# Designing a nanobody against a DUF424 domain-containing protein

The target is a DUF424 domain-containing protein from Nanoarchaeota.

Target sequence: MIFLKKIESKDGLILILCDKDLYGKEFSEGEVVISINDFYIGEEVNEVEPSILEEAIMINAIGKEAIDILIKNSILKDDDIGEIRYVKGVPYIFIVKDEV

Starting nanobody (VHH), numbered sequentially along the chain: QVQLQESGGGLVQAGGSLRLSCAASGGTDSLLAMAWFRQAPGKAREFAAGISVQFNIKDYEDSVKGRFTISRDNAKNTMYLQMNSLKPEDTAVYYCAAKLISSKNTDPRDQADYYWGKGTQVTVSS

This is the structural model for those sequences.
Amino acid sequence: MIFLKKIESKDGLILILCDKDLYGKEFSEGEVVISINDFYIGEEVNEVEPSILEEAIMINAIGKEAIDILIKNSILKDDDIGEIRYVKGVPYIFIVKDEV
Amino acid sequence: QVQLQESGGGLVQAGGSLRLSCAASGGTDSLLAMAWFRQAPGKAREFAAGISVQFNIKDYEDSVKGRFTISRDNAKNTMYLQMNSLKPEDTAVYYCAAKLISSKNTDPRDQADYYWGKGTQVTVSS
Repeated sequence: MIFLKKIESKDGLILILCDKDLYGKEFSEGEVVISINDFYIGEEVNEVEPSILEEAIMINAIGKEAIDILIKNSILKDDDIGEIRYVKGVPYIFIVKDEV
Repeated sequence: QVQLQESGGGLVQAGGSLRLSCAASGGTDSLLAMAWFRQAPGKAREFAAGISVQFNIKDYEDSVKGRFTISRDNAKNTMYLQMNSLKPEDTAVYYCAAKLISSKNTDPRDQADYYWGKGTQVTVSS
């Protein structure tokens, strides 16, 4: 179960995916701090439609389930696994898509 | 175009506290990051603290971590910097900065592609 938050901007669709179980927690390691507050609240889902994942110009994902959804839908491929960052073992990634 | 207005600077004794505010307007739906940079007299402008707008991830320069806290009120498009345990070496002009998603520059420490506020003076006396 994750939160899916959709933000429509003039530049395009932005998606925020966050594991529901992380809500209310804070993770700090080195210079980075992640606080899972009400900003991350969105629609509660187990899956995300591939079409909106492909449409989005930016996808922000935090948590194992959120990352697994991106892998399952081929948004993150084997080459991209090294771009996943971690704070206290919690994975997260920013994806900003190039325009052609 | 993004417009930024800082407030909350001033004179404070060492060990004291200040809270800086930065109000953002114009295109704020498309913000990627906001940050505070500072420039001491005769020195380069340096990163102090930043926040990923769309992910709410905070990043701090080592010299301020534990003393400074960055936060953002999404509803008001306002960023804050709570500055505690201030030291004379914190004396600088503090600049609010914001960059758009269209820049594709995801590094909050990189000065490229930022829009800049006018700055607010912080002076910490011994």

All structures and binding effects described here are computed predictions, not measurements.

## CDR3 and the target surface around Val96

The Lys104Tyr variant, modelled in complex with the target, appears to bind more weakly than the template, the best design so far and here the starting nanobody. In the template, Lys104 of CDR3 packs against the target's Val96 and hydrogen-bonds to the backbone of Lys97. The variant has no reliable pose, so its contacts cannot be read. A rigid ring may be a poor substitute for a flexible, positive side chain beside this acidic target loop. Lysine stays.

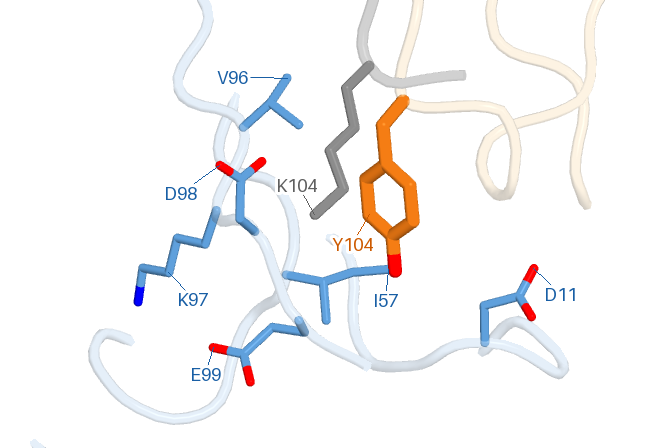
Lys104Tyr near the target's Val96, Lys97 and Asp98, with the old side chain in gray, the new one in orange and target residues in blue. These views use one predicted model apiece and draw its polar contacts as dashes; the description keeps to bonds found in a majority of the models.

Variant Ile101Trp, assessed against the target, shows a predicted loss in affinity. Ile101, also in CDR3, rests on the target's hydrophobic Ile14 and Met58. With tryptophan, the placement of the nanobody is again uncertain. The large indole may be hard to accommodate, but there are no dependable contacts to confirm this, and the template is unchanged.

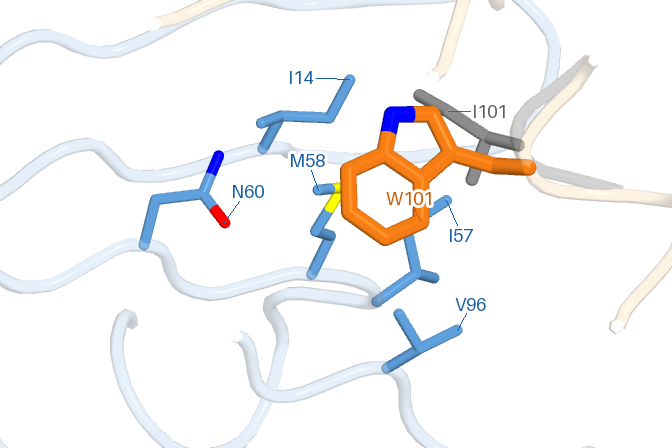
Ile101Trp, with the variant laid onto the earlier design's pose, near the target's Ile14, Met58 and Val96.

## CDR2, from the hydrophobic pocket to the strand edge

For Phe55Leu, predicted affinity is greatly improved. In the template, Phe55 of CDR2 packs on the target's Asn60 and Phe94 and makes a backbone hydrogen bond to Tyr40. Leucine keeps these contacts and also reaches the target's Ala61, Ile62 and Tyr92, suggesting a better seat in a largely hydrophobic pocket.

The rest of the interface shifts as well. The binder's Gln54 gains packing on the target's Asn60, Ile101 reaches Val96, and Thr106 bonds to Arg85. The binder's Ile57 loses contact with Phe94, and Lys104 loses its bond to Lys97. The gain may therefore reflect the whole pose as much as leucine itself. This variant becomes the template.

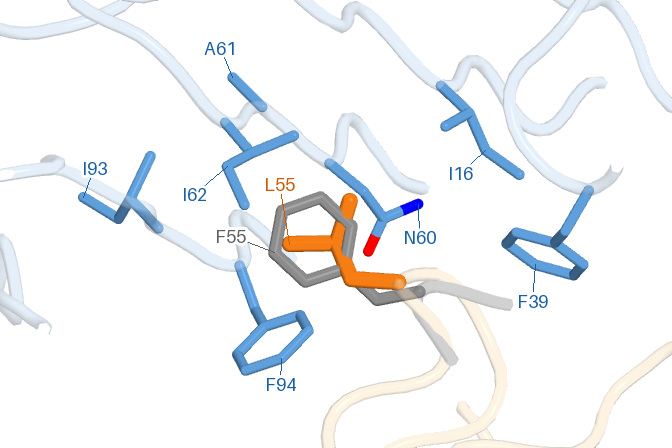
Phe55Leu among the target's Asn60, Ala61, Ile62 and Phe94.

If the new template is edited by Asp59Asn, it is expected to bind more strongly. This CDR2 position only grazes the target's Glu31 and Val32, with either side chain. No contacts are gained, while the binder's Gln54 loses its packing on Asn60 and the binder's Asp62 loses its packing and backbone bond with Glu31.

Charge offers a likelier explanation than packing. In the starting design, Asp59 lies close to the target's Glu31, and both are negative. Asparagine has nearly the same shape but is neutral, so it plausibly relieves a repulsion. The edit is carried forward.

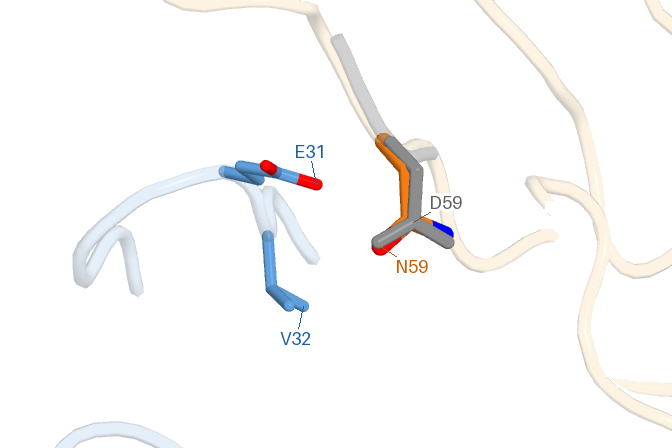
Asp59Asn beside the target's Glu31 and Val32.

The Leu55Phe variant, which restores the original ring alongside Asn59, is predicted to bind more strongly than the template. Phenylalanine keeps all of leucine's contacts, including the backbone bond to the target's Tyr40, and adds packing on Ile16 and Tyr40. The binder's Gln54 gains a backbone hydrogen bond to the target's Asn60, while Ile101 loses contact with Ile14.

The ring now sits more fully in the pocket than it does in the starting design. Since the exchange is favored in each direction in turn, neither side chain is simply superior: the result seems to depend on the surrounding sequence and on how the modelled loop settles. The template now carries Phe55 and Asn59.

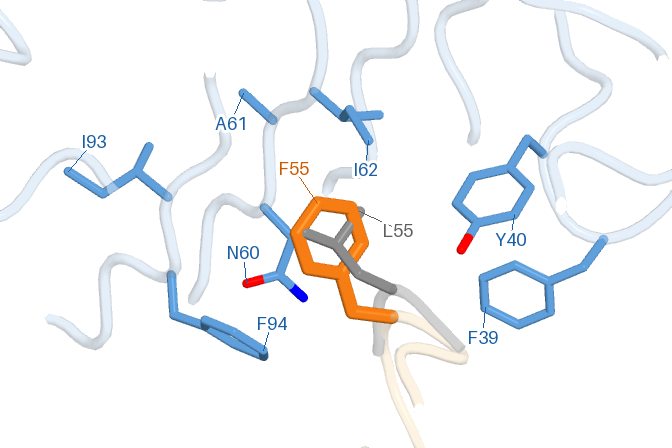
Leu55Phe among the target's Tyr40, Asn60, Ala61, Ile62 and Phe94.

In the modelled complex, the Lys58Asn variant looks like a much weaker binder. Lys58 of CDR2 pairs backbone to backbone with the target's Val33, on a strand, and asparagine preserves that bond. The one loss is elsewhere, in the backbone hydrogen bond from the binder's Asn56 to Tyr40. The local contacts do not explain so large a drop. Lysine's charge may suit the acidic surroundings, or its better fit to an extended backbone may steady the loop. It is retained.

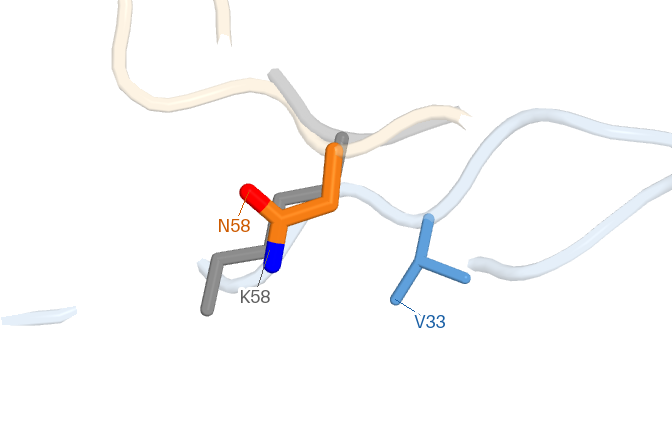
Lys58Asn next to the target's Val33.

Variant Asn56Gly gives a large loss in computed affinity. Asn56 of CDR2 packs against the target's Phe39 and Tyr40, on a helix, and makes the backbone bond to Tyr40. Glycine has only marginal contact with Tyr40. The binder's Gln54 also loses its bond to Asn60, and Lys104 its bond to the backbone of Asp98. Removing the side chain probably costs both packing and loop rigidity, and the edit is dropped.

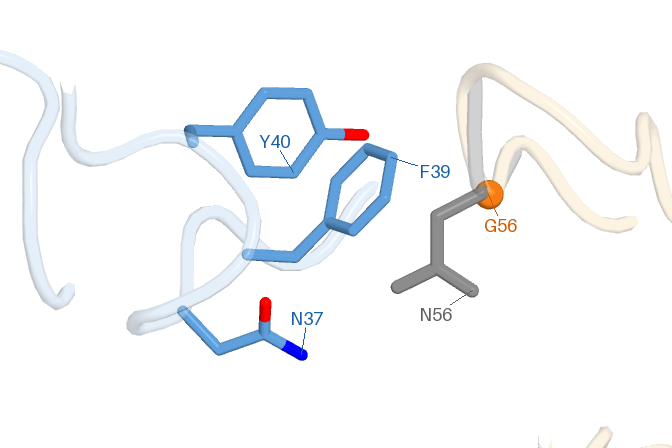
Asn56Gly near the target's Asn37, Phe39 and Tyr40.

## CDR3 along the target's sheet

For Ile101Tyr, predicted affinity is essentially unaltered. In the current template, Ile101 packs on the target's Met58. Tyrosine gives that up, packs on the target's Asp11, Ile57 and Val96, and hydrogen-bonds to the backbone of Lys97. In CDR1, Gly27 gains a backbone bond to the target's Lys10 and Ser30 bonds to Ser9.

Against these gains, the binder's Asp29 comes close to the like-charged Asp11, and Lys104 loses its packing on Asp98. The changes may roughly cancel. An aromatic ring can thus be accommodated at 101, but a busier interface need not be a better one. Isoleucine stays.

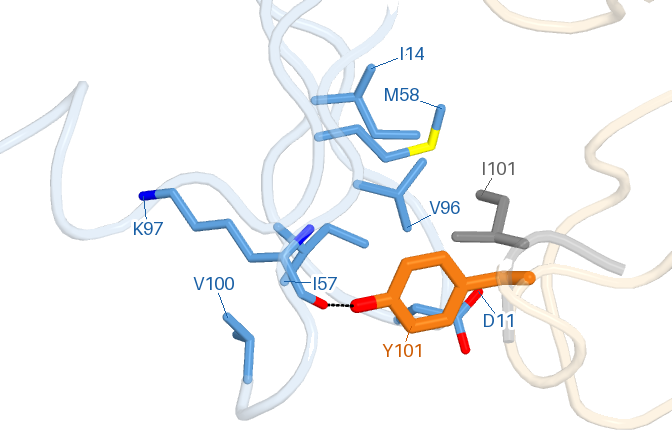
Ile101Tyr near the target's Asp11, Ile57, Met58, Val96 and Lys97.

With the edit Thr106Ile, the nanobody is expected to bind much less strongly. Thr106 of CDR3 hydrogen-bonds to the target's Arg85 and packs on Phe94. Isoleucine keeps the packing but has no hydroxyl for the bond, and the binder's Asp29 loses contact with Lys10. The edit changes both polarity and size, so this variant alone cannot show which matters. It is not kept.

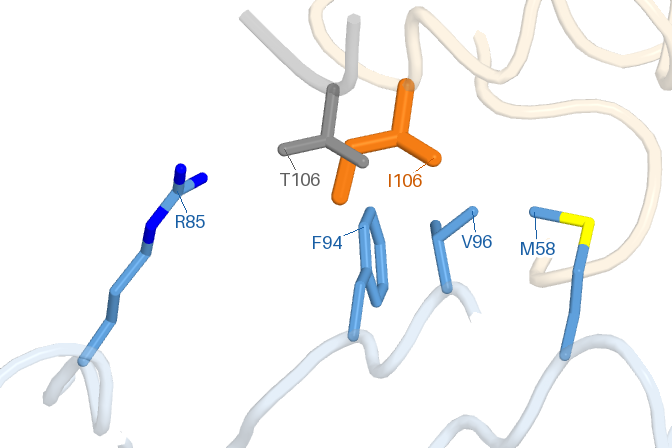
Thr106Ile beside the target's Arg85 and Phe94.

## CDR2 and CDR3 around the target's Phe94

The Ile57Leu variant is predicted to bind far less strongly. The binder's Ile57, in CDR2, lies on the target's Ile34, Tyr92 and Phe94. Leucine keeps these partners and adds Val32, and Lys104 gains a bond to the backbone of Lys97, but Asn56 loses its backbone bond to Tyr40. The two side chains are isomers, which points to shape. Isoleucine branches at the beta carbon and may hold the loop in a way that leucine does not, so it remains in the template.

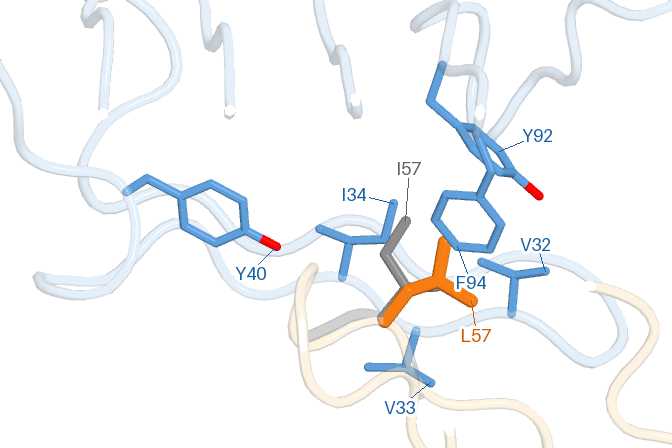
Ile57Leu against the target's Val32, Ile34, Tyr92 and Phe94.

Modelled with the target, the Ser52Leu variant also appears to be a much weaker binder. Ser52 of CDR2 packs on the target's Phe94, as does leucine. The differences lie in the neighbors: the binder's Gln54 loses its packing on Met58 and its bond to Asn60, while Phe55 trades Tyr40 for Met58. New contacts from Ile101 to the target's Asp11 and from Lys104 to Lys97 do not compensate. The larger side chain seems to displace the loop tip, and serine is kept.

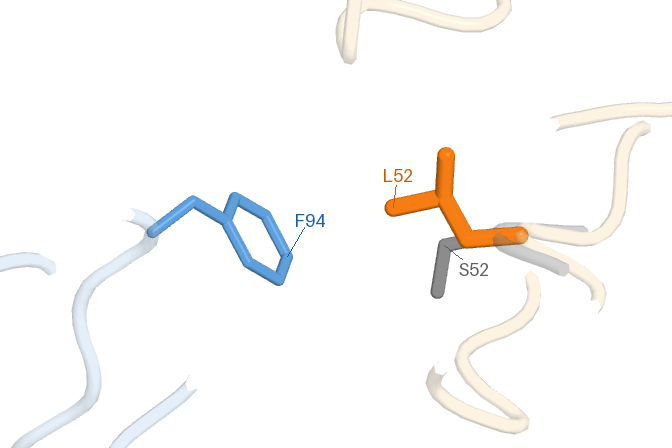
Ser52Leu beside the target's Phe94.

Variant Asn56Phe shows a large predicted loss in affinity. Phenylalanine still packs on the target's Phe39, but it lacks asparagine's packing and backbone bond with Tyr40. The binder's Phe55 loses contact with Tyr92, and Lys104 loses its bond to Asp98. Aromatic neighbors do not guarantee a place for another ring. Together with the glycine variant, this suggests that the site needs a compact side chain that preserves the contact with Tyr40. Asn56 stays.

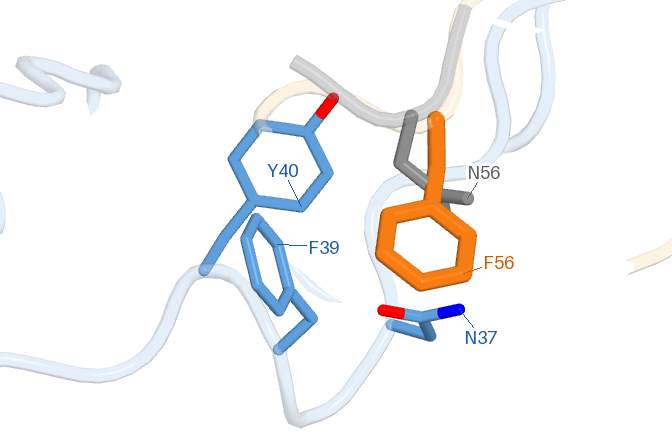
Asn56Phe near the target's Asn37, Phe39 and Tyr40.

For Ser52Thr, computed affinity is severely compromised. Threonine keeps both the hydroxyl and the packing on the target's Phe94, adding only a methyl group. Even so, the binder's Gln54 loses its bond to Asn60, and Phe55 moves from the target's Tyr40 and Ala61 toward Ile14 and Met58. The resemblance to the leucine variant suggests that even a little extra bulk here unseats Phe55. The template is unchanged.

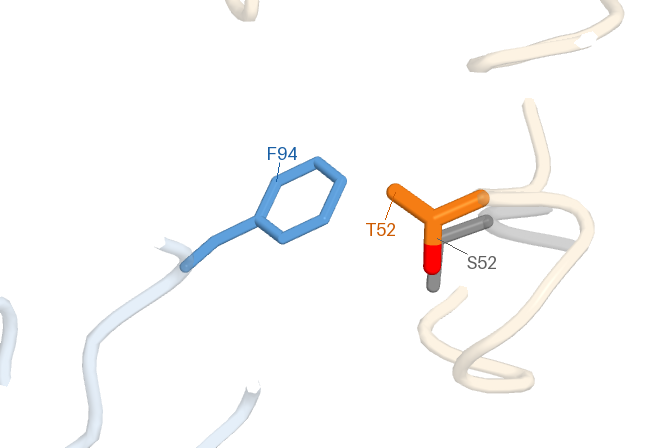
Ser52Thr beside the target's Phe94.

If the template is edited by Thr106Val, it is expected to bind about as strongly. Valine, close to threonine in size and shape, keeps the packing on the target's Phe94 and loses the bond to Arg85, with no changes elsewhere. That bond therefore seems dispensable, and the penalty for isoleucine more likely comes from its extra carbon. With no gain from valine, Thr106 is retained.

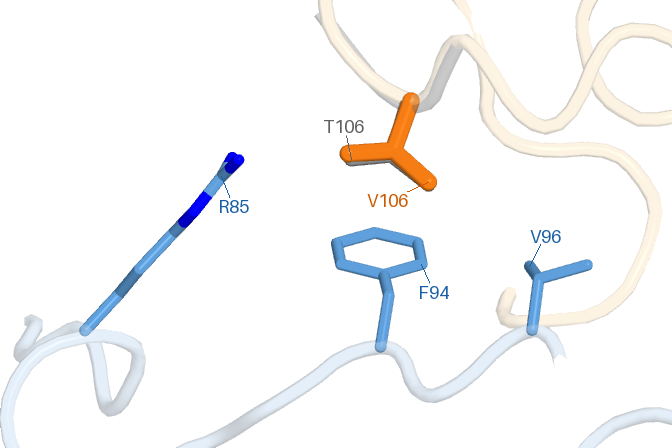
Thr106Val near the target's Arg85, Phe94 and Val96.

The Ile57Ala variant is predicted to bind much less strongly. Alanine still touches the target's Ile34 but no longer reaches Tyr92 or Phe94. The binder's Phe55 loses Ile16, and Asn56 loses its bond to Tyr40. Ile101 regains the target's Ile14, and Lys104 switches its bond from Asp98 to Lys97. Taken with the leucine result, this suggests that position 57 needs both the volume and the shape of isoleucine, which stays.

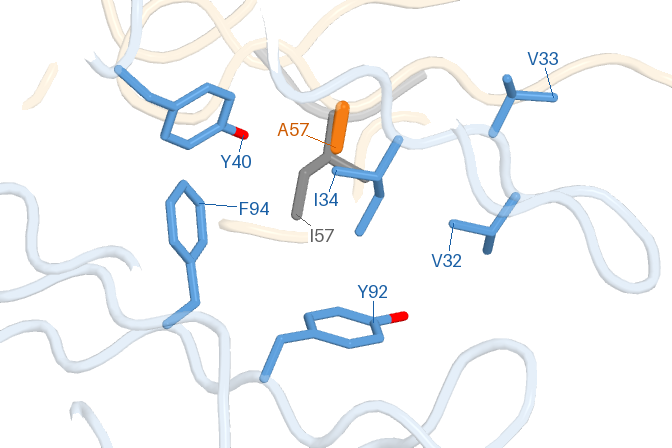
Ile57Ala near the target's Ile34, Tyr92 and Phe94.

The modelled Ser52His variant appears to be a weaker binder. Histidine packs on the target's Phe94 as serine does. The binder's Lys104 gains a bond to the backbone of Lys97, while Asn56 loses its bond to Tyr40. Once more, a larger residue seems to disturb the loop, although the penalty is milder than for threonine or leucine, so size cannot be the whole explanation. The edit is not adopted.

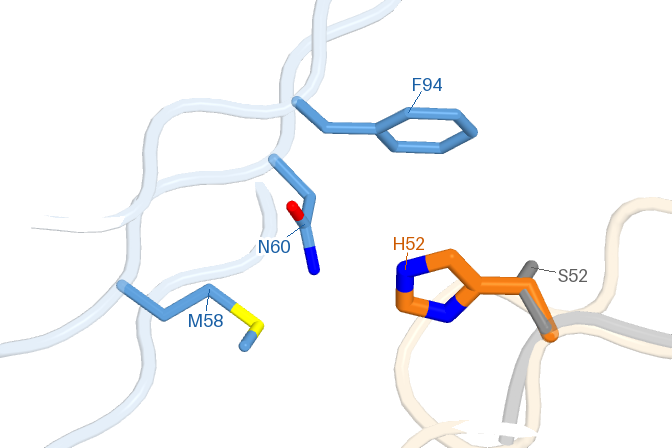
Ser52His near the target's Met58, Asn60 and Phe94.

## What the target asks of a binder

The best design overall is the template with Phe55 and Asn59: QVQLQESGGGLVQAGGSLRLSCAASGGTDSLLAMAWFRQAPGKAREFAAGISVQFNIKNYEDSVKGRFTISRDNAKNTMYLQMNSLKPEDTAVYYCAAKLISSKNTDPRDQADYYWGKGTQVTVSS

Because position 55 returns to phenylalanine, this design differs from the start only by Asp59Asn. It is predicted to bind far better, with a confidently modelled interface.

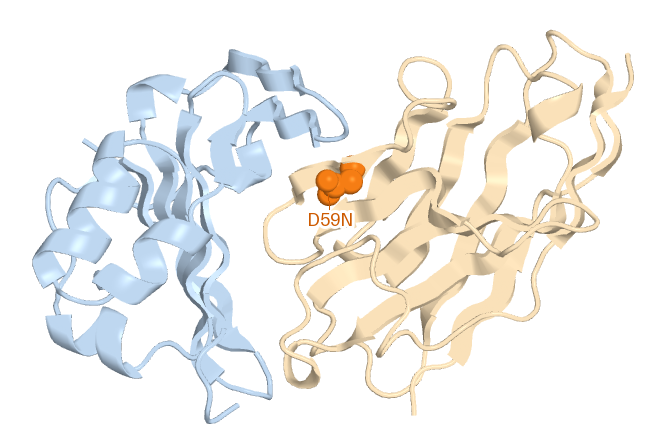
The whole final complex, with the target in pale blue, the binder in pale orange and the side chain that differs from the start as orange spheres.

The predictions favor an interface carried by CDR2. Binder position 55 needs a sizeable hydrophobic side chain, phenylalanine in this background, for the pocket lined by the target's Ile16, Tyr40, Ile62, Tyr92 and Phe94. Around it they favor a small serine at 52, a compact asparagine at 56, a beta-branched isoleucine at 57 and lysine at 58. Near the target's Glu31, which forms a salt bridge with the binder's Arg109, they prefer a neutral residue at 59 to an acidic one.

In CDR3, the predictions accept isoleucine or tyrosine at 101, prefer lysine to tyrosine at 104, and favor a small branched residue, threonine or valine, at 106. They disfavor tryptophan at 101, added bulk at 52 or 106, and edits that break the backbone bond from the binder's Asn56 to the target's Tyr40, even when new contacts form elsewhere.